# Designing a minibinder for an Oberon coiled-coil protein

A lone tyrosine stands near one end of a long helical binding site, beyond a stretch of alanines, leucines and charged residues. The target is an Oberon coiled-coil region domain-containing protein from flowering plants, and the binder has 86 residues, with two helices joined by a loop. All structures here are computer models, and the outcomes are predicted from them, not measured.

Target sequence: MEYGFGNSSFADCGKNDPNVSEEMEKSFTDLLAEELKLQELVASENKRHADAALLEAKKVSSQYQKEADKCNAGMETCEGAREKAEAALIAERKLSALWEMRARERGWNGSETTNR

Starting binder: SKELEKKLIKALKQILEYKKELEEEMEILLEEVKEKAKNGGDPEEIAELVEEMEKRSKVMDTLEKQAVAIKEVIKKLIEKKKKKKE

The two are predicted to dock like this:
């Protein structure tokens, strides 16, 4: 980290002086540097979370494919087909609920969005 | 120049907000992958969900490249001001 915050100090602005304008510009520059530092931290955390999610999804998919290949070597029954259809319906309903929850968290519920 | 700096910071915040939205969508898609795998979903449907996650990861990478370019401009502005003070 090349940016330091502890070195900032502020004199009272008592006069219209070129040095006062220079001190205010330095303070604004320090605020910009801190904002950049904060955004880099957030971006790094976002990337870490997204990469972890993708990796886990790939592992689950790969493991599931191996298990499905073993099951496909056995016989499939009418009950198995019904169970697959029911599970697919449940997963679709859960997906809809998850997307609705995301929308509510972002204020897509009309009452929260309208009041902001 | 202050107006430009404000626009650049605003653009960075918007990019970060969109990256956060994409991350949250990837978490939802991961939960769907897990749920379908647990409840006997079609392996091809699970693979399609993983592809949707990959698309979002690539968009996030593109957004990061845009953010890096903006940050470089802001860093140059900050360095120029500090050199004038020194």
């Amino acid at each position: 980290m090349e940016y330091g915050f502890g070195n900032s100090s502020f004199a009272d602005c008592g006069k219209n002086d070129p040095n006062v304008s220079e001190e205010m510009e330095k303070s604004f520059t320090d605020l910009l540097a801190e904002e950049l530092k904060l955004q880099e931290l957030v971006a790094s955390e976002n990337k870490r979370h997204a990469d972890a999610a993708l990796l886990e999804a790939k592992k689950v998919s790969s493991q599931y494919q191996k298990e499905a290949d073993k099951c496909n070597a056995g016989m499939e029954t009418c009950e198995g087909a019904r169970e697959k259809a029911e599970a697919a319906l449940i997963a679709e309903r859960k997906l809809s609920a998850l997307w609705e929850m995301r929308a509510r968290e972002r204020g897509w519920n009309g009452s929260e969005t309208t009041n902001r | 120049s202050k107006e430009l700096e404000k626009k650049l910071i605003k653009a960075l915040k918007q990019i970060l907000e969109y990256k956060k939205e994409l991350e949250e969508e990837m978490e939802i898609l991961l939960e769907e992958v897990k749920e379908k795998a647990k409840n006997g979903g079609d392996p091809e449907e699970i693979a399609e969900l993983v592809e949707e996650m990959e698309k979002r990861s690539k968009v996030m990478d593109t957004l990061e490249k845009q953010a890096v370019a903006i940050k470089e401009v802001i860093k140059k502005l900050i360095e120029k001001k500090k050199k004038k003070k020194e």

Each trial edits the current lead, the best design so far, and is compared with it. Target residues are always marked as such; all others belong to the binder.

## Trial 1: Glu21Gln/Leu29Tyr/Val33Phe/Lys75Ser

Problem: What follows from adding two aromatic rings to helix 1 and removing a charge from each helix?

Solution: Predicted binding is greatly reduced. In the starting design, Val33 rests against target Ala57 and Val60, Lys75 forms a salt bridge with target Glu40, and positions 21 and 29 have no stable partner. The variant cannot be placed reliably, so crowding by phenylalanine and loss of the bridge are only possible causes.

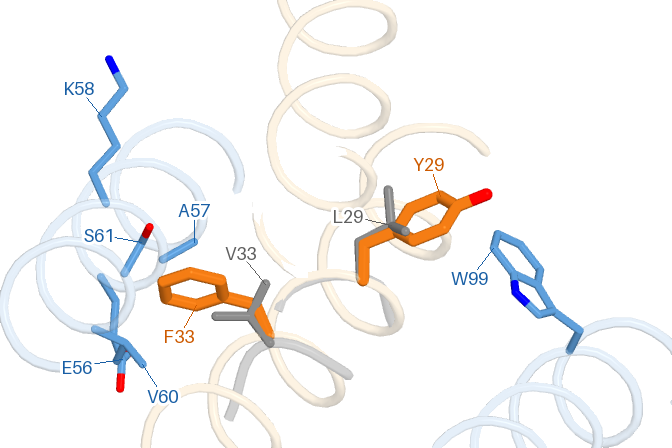
Val33Phe and Leu29Tyr are overlaid on the earlier pose near target Ala57, Val60 and Ser61, with old side chains gray, new ones orange and target residues blue. Only one of the repeated predictions is pictured each time, with dashes for its possible hydrogen bonds; the description keeps to bonds found in a majority of the models.

## Trial 2: Ala37Thr

Problem: Does a larger, branched side chain late in helix 1 matter?

Solution: Predicted binding is essentially unchanged. Threonine keeps alanine's contact with target Tyr64 and also reaches target Val60. There seems to be room for it, but no reward.

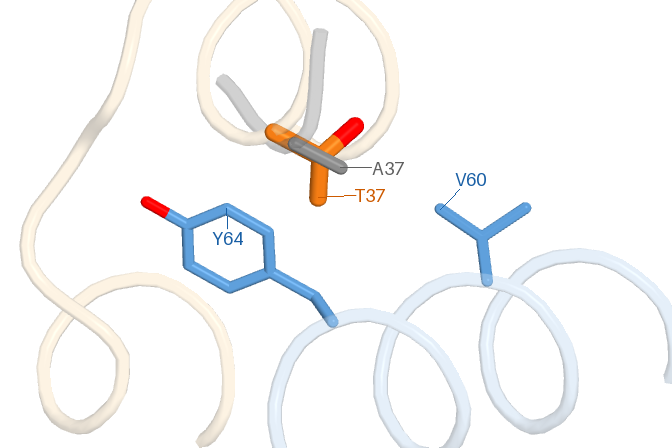
Ala37Thr is shown beside target Val60 and Tyr64.

## Trial 3: Glu5Asp/Lys20Ser/Glu25Gln/Asp61Phe

Problem: How do three polar swaps in helix 1 combine with a phenylalanine in helix 2?

Solution: Computed binding stays about level. Position 5 moves from target Leu32 to target Phe28, and position 25 remains unengaged. Ser20 hydrogen-bonds to target Asn46, which lysine only grazes, while Glu23 loses its own bond there. Phe61 gives up a salt bridge with target Lys47. Gains and losses may cancel.

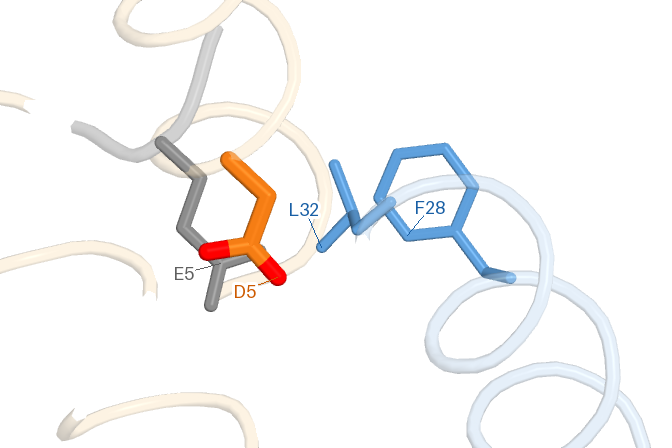
Glu5Asp is shown with target Phe28 and Leu32.

## Trial 4: Glu31Asn

Problem: What does replacing this helix 1 acid with a shorter, neutral amide do?

Solution: The variant is predicted to bind about as well. Neither side chain holds a lasting contact with the target, which probably explains the indifference.

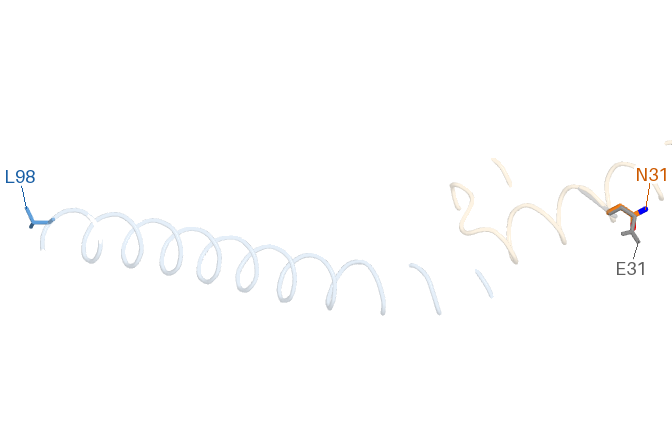
Glu31Asn is shown with target Leu98.

## Trial 5: Glu35Trp/Gly41Tyr/Asp61Tyr/Lys81Tyr

Problem: What happens with four aromatic residues spread over both helices and the loop?

Solution: Predicted binding hardly moves. Trp35, like the glutamate it replaces, finds no regular partner. Position 41 still hydrogen-bonds to target Tyr64 through its backbone, which needs no particular side chain. Tyr61 and Tyr81 forfeit salt bridges to target Lys47 and Glu25, respectively, and Tyr81 merely brushes target Thr29.

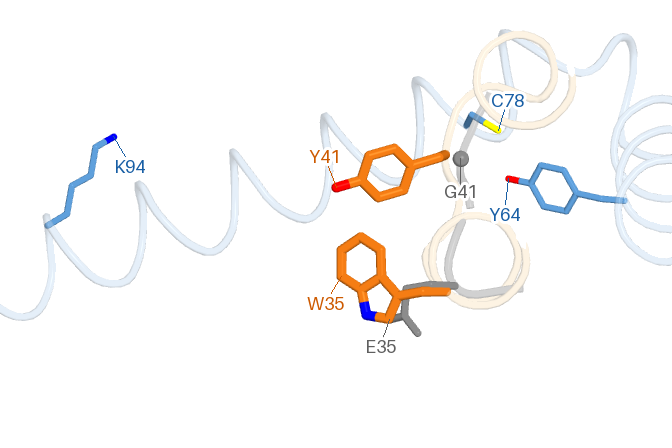
Gly41Tyr and Glu35Trp are shown with target Tyr64, Cys78 and Lys94.

## Trial 6: Lys71Ala

Problem: How does the design respond when a helix 2 lysine is trimmed to a methyl group?

Solution: Computed binding is much the same. Lysine lies across target Leu36 and Glu40, which alanine scarcely reaches. Glu23 also loses its hydrogen bonds to target Asn46 and His49, so these interactions all appear dispensable.

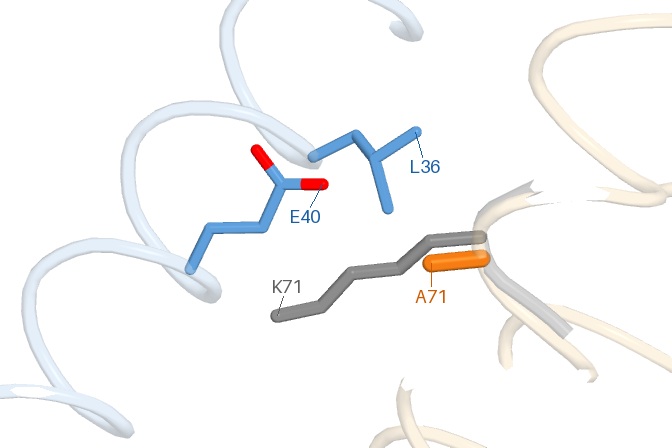
Lys71Ala is shown beside target Leu36 and Glu40.

## Trial 7: Val33Met/Lys36Asp/Lys71Tyr/Ile78Val

Problem: What comes of resizing a hydrophobic residue and replacing a lysine in each helix?

Solution: The variant is predicted to bind far worse, so the starting design remains the current lead. The binder adopts a different pose. Met33 meets target Arg82 and Ala85, while Tyr71 meets target Trp99, Arg102 and Trp108. Asp36 loses a faint contact with target Tyr64, and position 78 leaves target Thr29, Leu32 and Ala33. The original fit may be disrupted, but no single edit can be blamed.

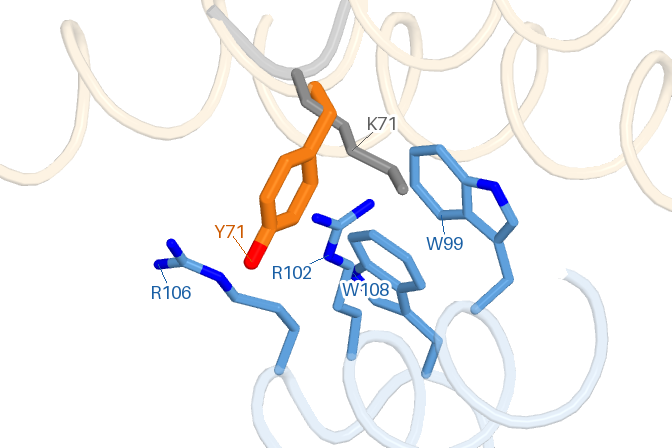
Lys71Tyr is shown near target Trp99, Arg102 and Trp108, with the old binder overlaid on the variant's pose.

## Trial 8: Lys13Arg

Problem: Does exchanging one positive side chain for another in helix 1 make a difference?

Solution: Predicted binding is improved, and this variant becomes the current lead. Lysine only skims target Glu35 and Gln39, whereas arginine forms a salt bridge with target Glu35. Its longer reach and broad guanidinium group probably engage the acid more easily in this pose. Elsewhere, Glu5 gains contact with target Phe28, although Lys85 nears the like-charged target Lys26.

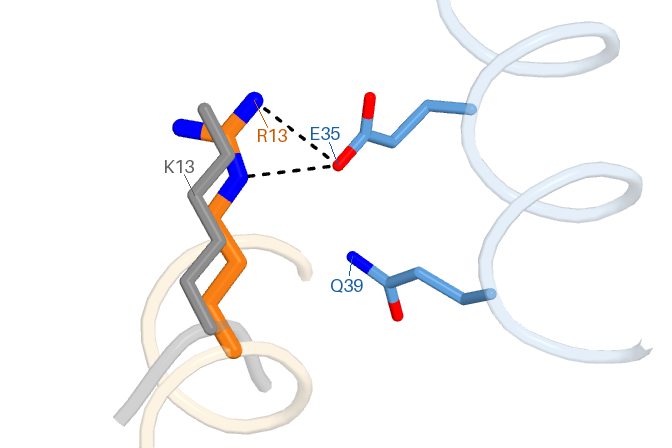
Lys13Arg is shown with target Glu35 and Gln39.

## Trial 9: Leu30Ala

Problem: What is the effect of shortening this helix 1 leucine?

Solution: Computed binding goes down. Leucine covers target Ala53, Glu56 and Ala57; alanine keeps only a glancing contact with target Ala53. The pose shifts, and distant contacts with target Phe28 and Leu32 are lost. The target's small alanines seem to leave a hollow that the binder needs to fill.

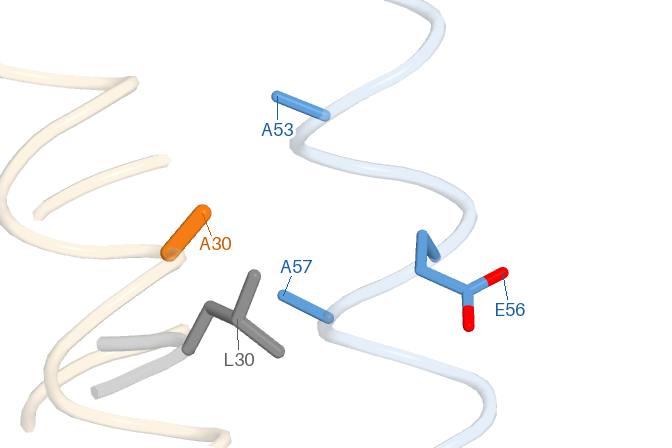
Leu30Ala is shown opposite target Ala53, Glu56 and Ala57.

## Trial 10: Lys2Arg

Problem: What does arginine do in place of lysine at the start of helix 1?

Solution: Predicted binding is effectively unchanged, and the edit is not kept. Arginine retains the contact with target Phe28 and adds a salt bridge to target Glu25. However, the binder's Glu5 now lies near that same acid, and repulsion may offset the gain.

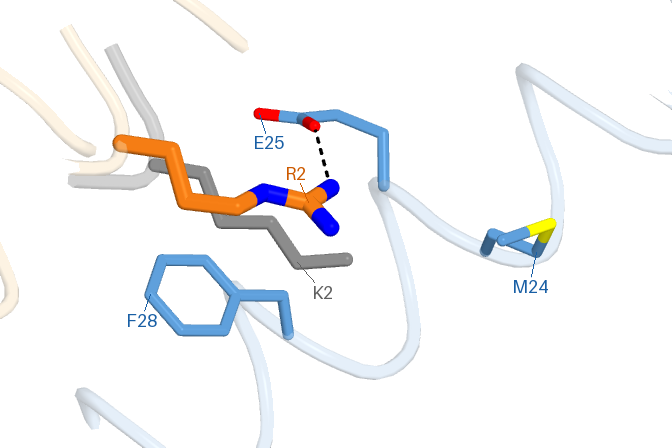
Lys2Arg is shown with target Met24, Glu25 and Phe28.

## Trial 11: Ile9Leu/Met26Phe/Ile74Trp/Lys75Ile

Problem: How does a bulkier, more hydrophobic set of side chains across both helices fare?

Solution: These edits are predicted to weaken binding sharply. The pose shifts, with position 9 going from target Leu32 and Glu35 to target Thr29, Leu32 and Leu36. Phe26 keeps methionine's partners, target Ala50 and Leu54. Trp74 meets target Ala33 instead of target Leu36, and Ile75 loses the bridge to target Glu40. Added bulk and a missing charge may together upset the alignment.

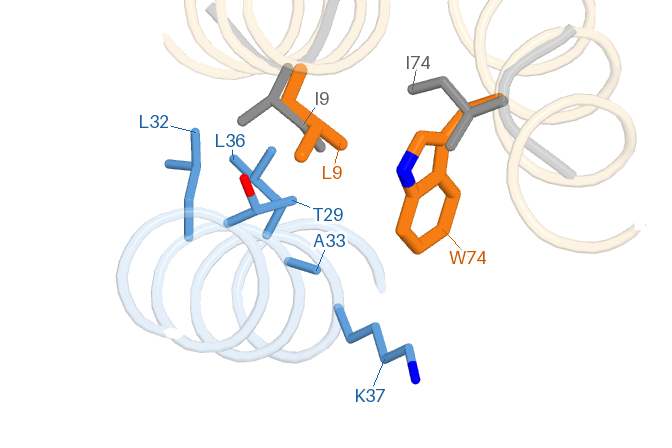
Ile9Leu and Ile74Trp are shown near target Leu32, Ala33 and Leu36, with the old binder overlaid on the variant's pose.

## Trial 12: Arg13Tyr/Glu35Lys/Gly41Ser/Lys75Glu

Problem: What results from a charge reversal in each helix, a tyrosine in helix 1 and a serine in the loop?

Solution: The variant is inferior by the score. Tyr13 cannot form a salt bridge with target Glu35, and Glu75 cannot with target Glu40. The binder's position 35 also loses a bridge to target Lys94, seen in the current lead's model. Ser41 preserves the backbone bond to target Tyr64. The lost charge pairs are a plausible shared cause.

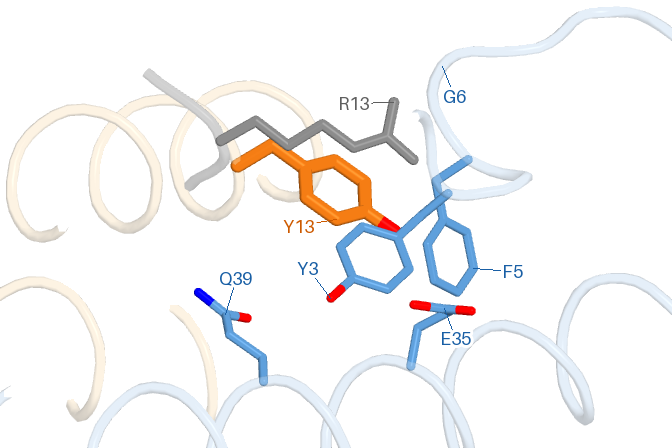
Arg13Tyr is shown with target Glu35 and Gln39.

## Trial 13: Arg13Lys/Glu27Asn/Leu30Phe/Glu31Gln

Problem: What if helix 1 regains Lys13, swaps two acids for amides and takes a ring at position 30?

Solution: Computed binding falls steeply, although the local contacts do not show why. Lys13 bridges to target Glu35, Asn27 turns a faint contact with target His49 into a hydrogen bond, Phe30 keeps leucine's partners, and Gln31 loses only marginal contacts. The pose shifts, though, and Lys2 and Glu5 lose their hold on the target's Phe28 and Leu32 patch, which may matter more.

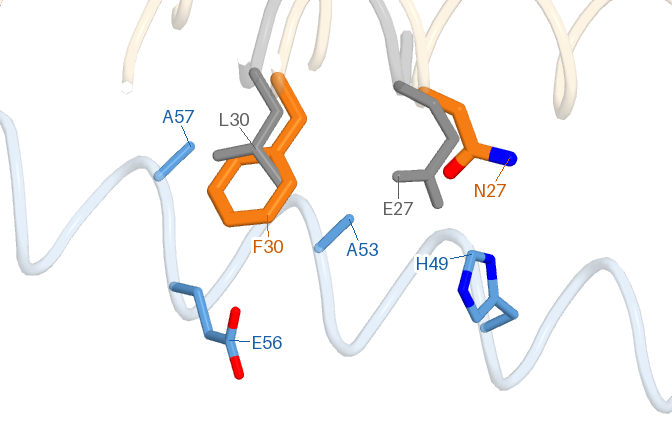
Leu30Phe and Glu27Asn are shown with target His49, Ala53, Glu56 and Ala57.

## Trial 14: Glu24Gln

Problem: Does neutralizing an acid midway along helix 1 have an effect?

Solution: Predicted binding holds roughly steady. Neither glutamate nor glutamine engages the target consistently, so this charge appears to contribute little.

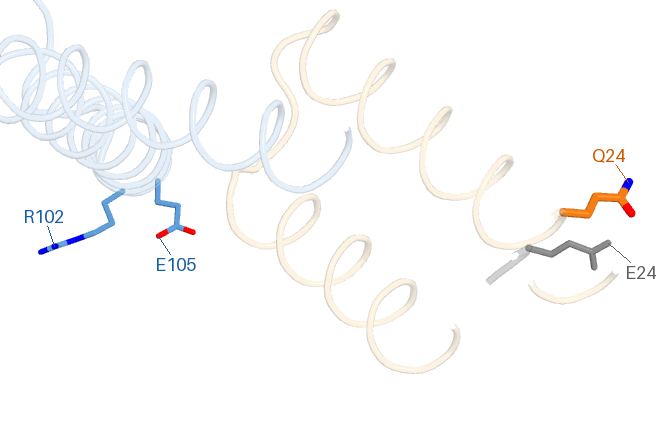
Glu24Gln is shown with target Arg102 and Glu105.

## Trial 15: Ile9Arg

Problem: What happens when a hydrophobic residue early in helix 1 becomes positively charged?

Solution: Predicted binding is reduced. Isoleucine nestles against target Leu32 and Glu35. Arginine trades that packing for a salt bridge with target Glu35, while Arg13 loses its own bridge there, and Lys2 and Glu5 leave target Phe28. The arginines apparently compete for the same partner.

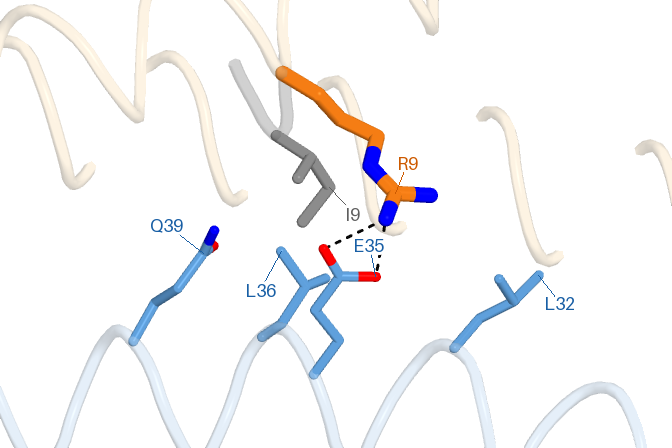
Ile9Arg is shown with target Leu32, Glu35, Leu36 and Gln39.

## Trial 16: Lys2Arg/Leu4Lys/Glu27Gln/Lys81Met

Problem: How do three polar replacements in helix 1 combine with a methionine late in helix 2?

Solution: The variant is predicted to bind better and becomes the current lead. Met81 exchanges lysine's salt bridge with target Glu25 for packing against target Phe28, Thr29 and Leu32, and Arg2 now pairs with that acid. Position 4 stays out of contact, and position 27 still only grazes target His49 and Ala53. Since Lys2Arg alone makes little difference, flexible methionine on this largely nonpolar patch is a likely contributor, but no trial isolates it.

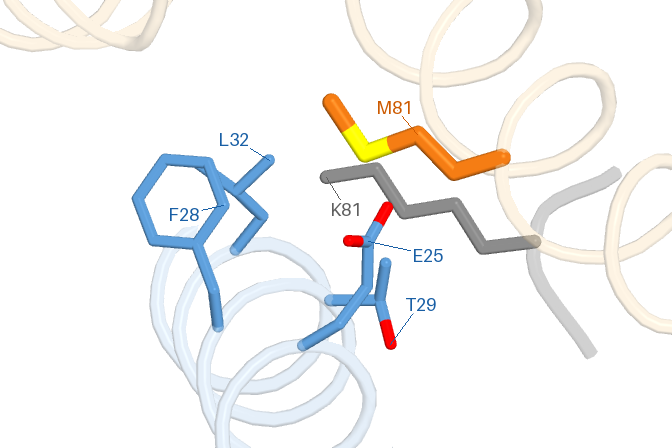
Lys81Met is shown with target Glu25, Phe28, Thr29 and Leu32.

## Trial 17: Glu24Trp

Problem: What does a large aromatic side chain do midway along helix 1?

Solution: Computed binding is about the same, and the current lead stands. Like glutamate and glutamine here, tryptophan finds no stable partner on the target, so its extra surface seems to go unused.

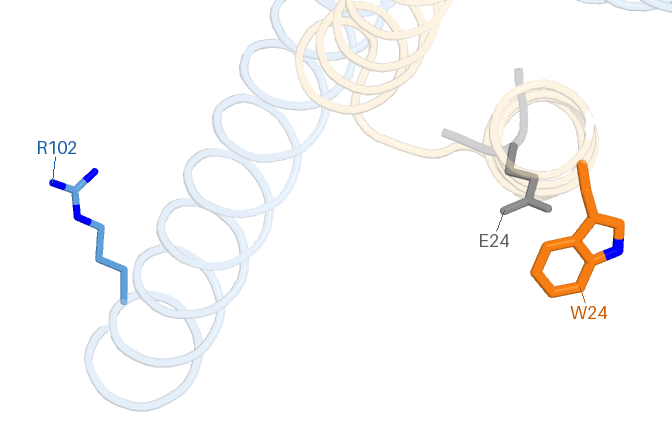
Glu24Trp is shown with target Arg102.

## The resulting design: Lys2Arg/Leu4Lys/Lys13Arg/Glu27Gln/Lys81Met

The best design overall carries the edits of trials 8 and 16. It is predicted to bind better than the starting design, and its interface is modelled with confidence.

Final binder: SREKEKKLIKALRQILEYKKELEEEMQILLEEVKEKAKNGGDPEEIAELVEEMEKRSKVMDTLEKQAVAIKEVIKKLIEKMKKKKE

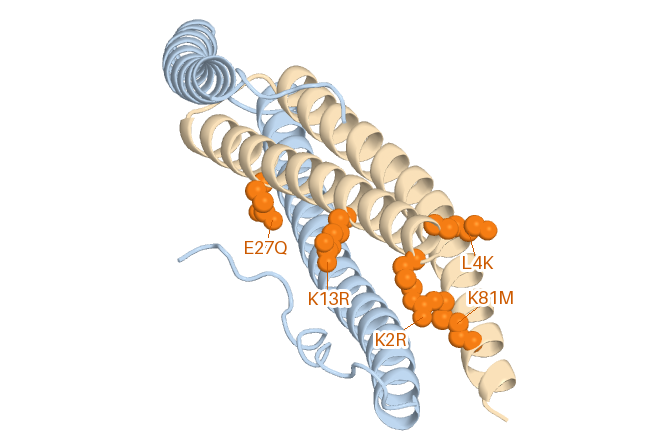
The whole final complex is shown with the target pale blue, the binder pale orange and the side chains that differ from the start as orange spheres.

## What this target wants from a binder

The predictions favor a long stripe of medium-sized hydrophobic side chains. At one end, Ile9, Ile74, Ile78 and Met81 cover the patch around target Phe28, Leu32 and Leu36. Farther along, Met26, Leu30, Val33 and Met53 meet target Ala50, Ala53, Ala57 and Val60. Single edits support Ile9 and Leu30 most directly. Ala37, Pro43 and Ile46 surround target Tyr64, though the latter two are untested, and the loop's backbone bond to it survives both replacements of Gly41.

The models also favor positive partners for the target's acids: Arg13 for target Glu35, and probably Lys75 for target Glu40. Every variant lacking Lys75 is predicted to bind worse, though each carries other edits too.

Changes to avoid, by these predictions, are shrinking Leu30, placing a competing arginine at position 9, and combinations that enlarge residues 30, 33 or 74. Single edits at positions 24, 31, 37 and 71 are tolerated but bring no computed gain.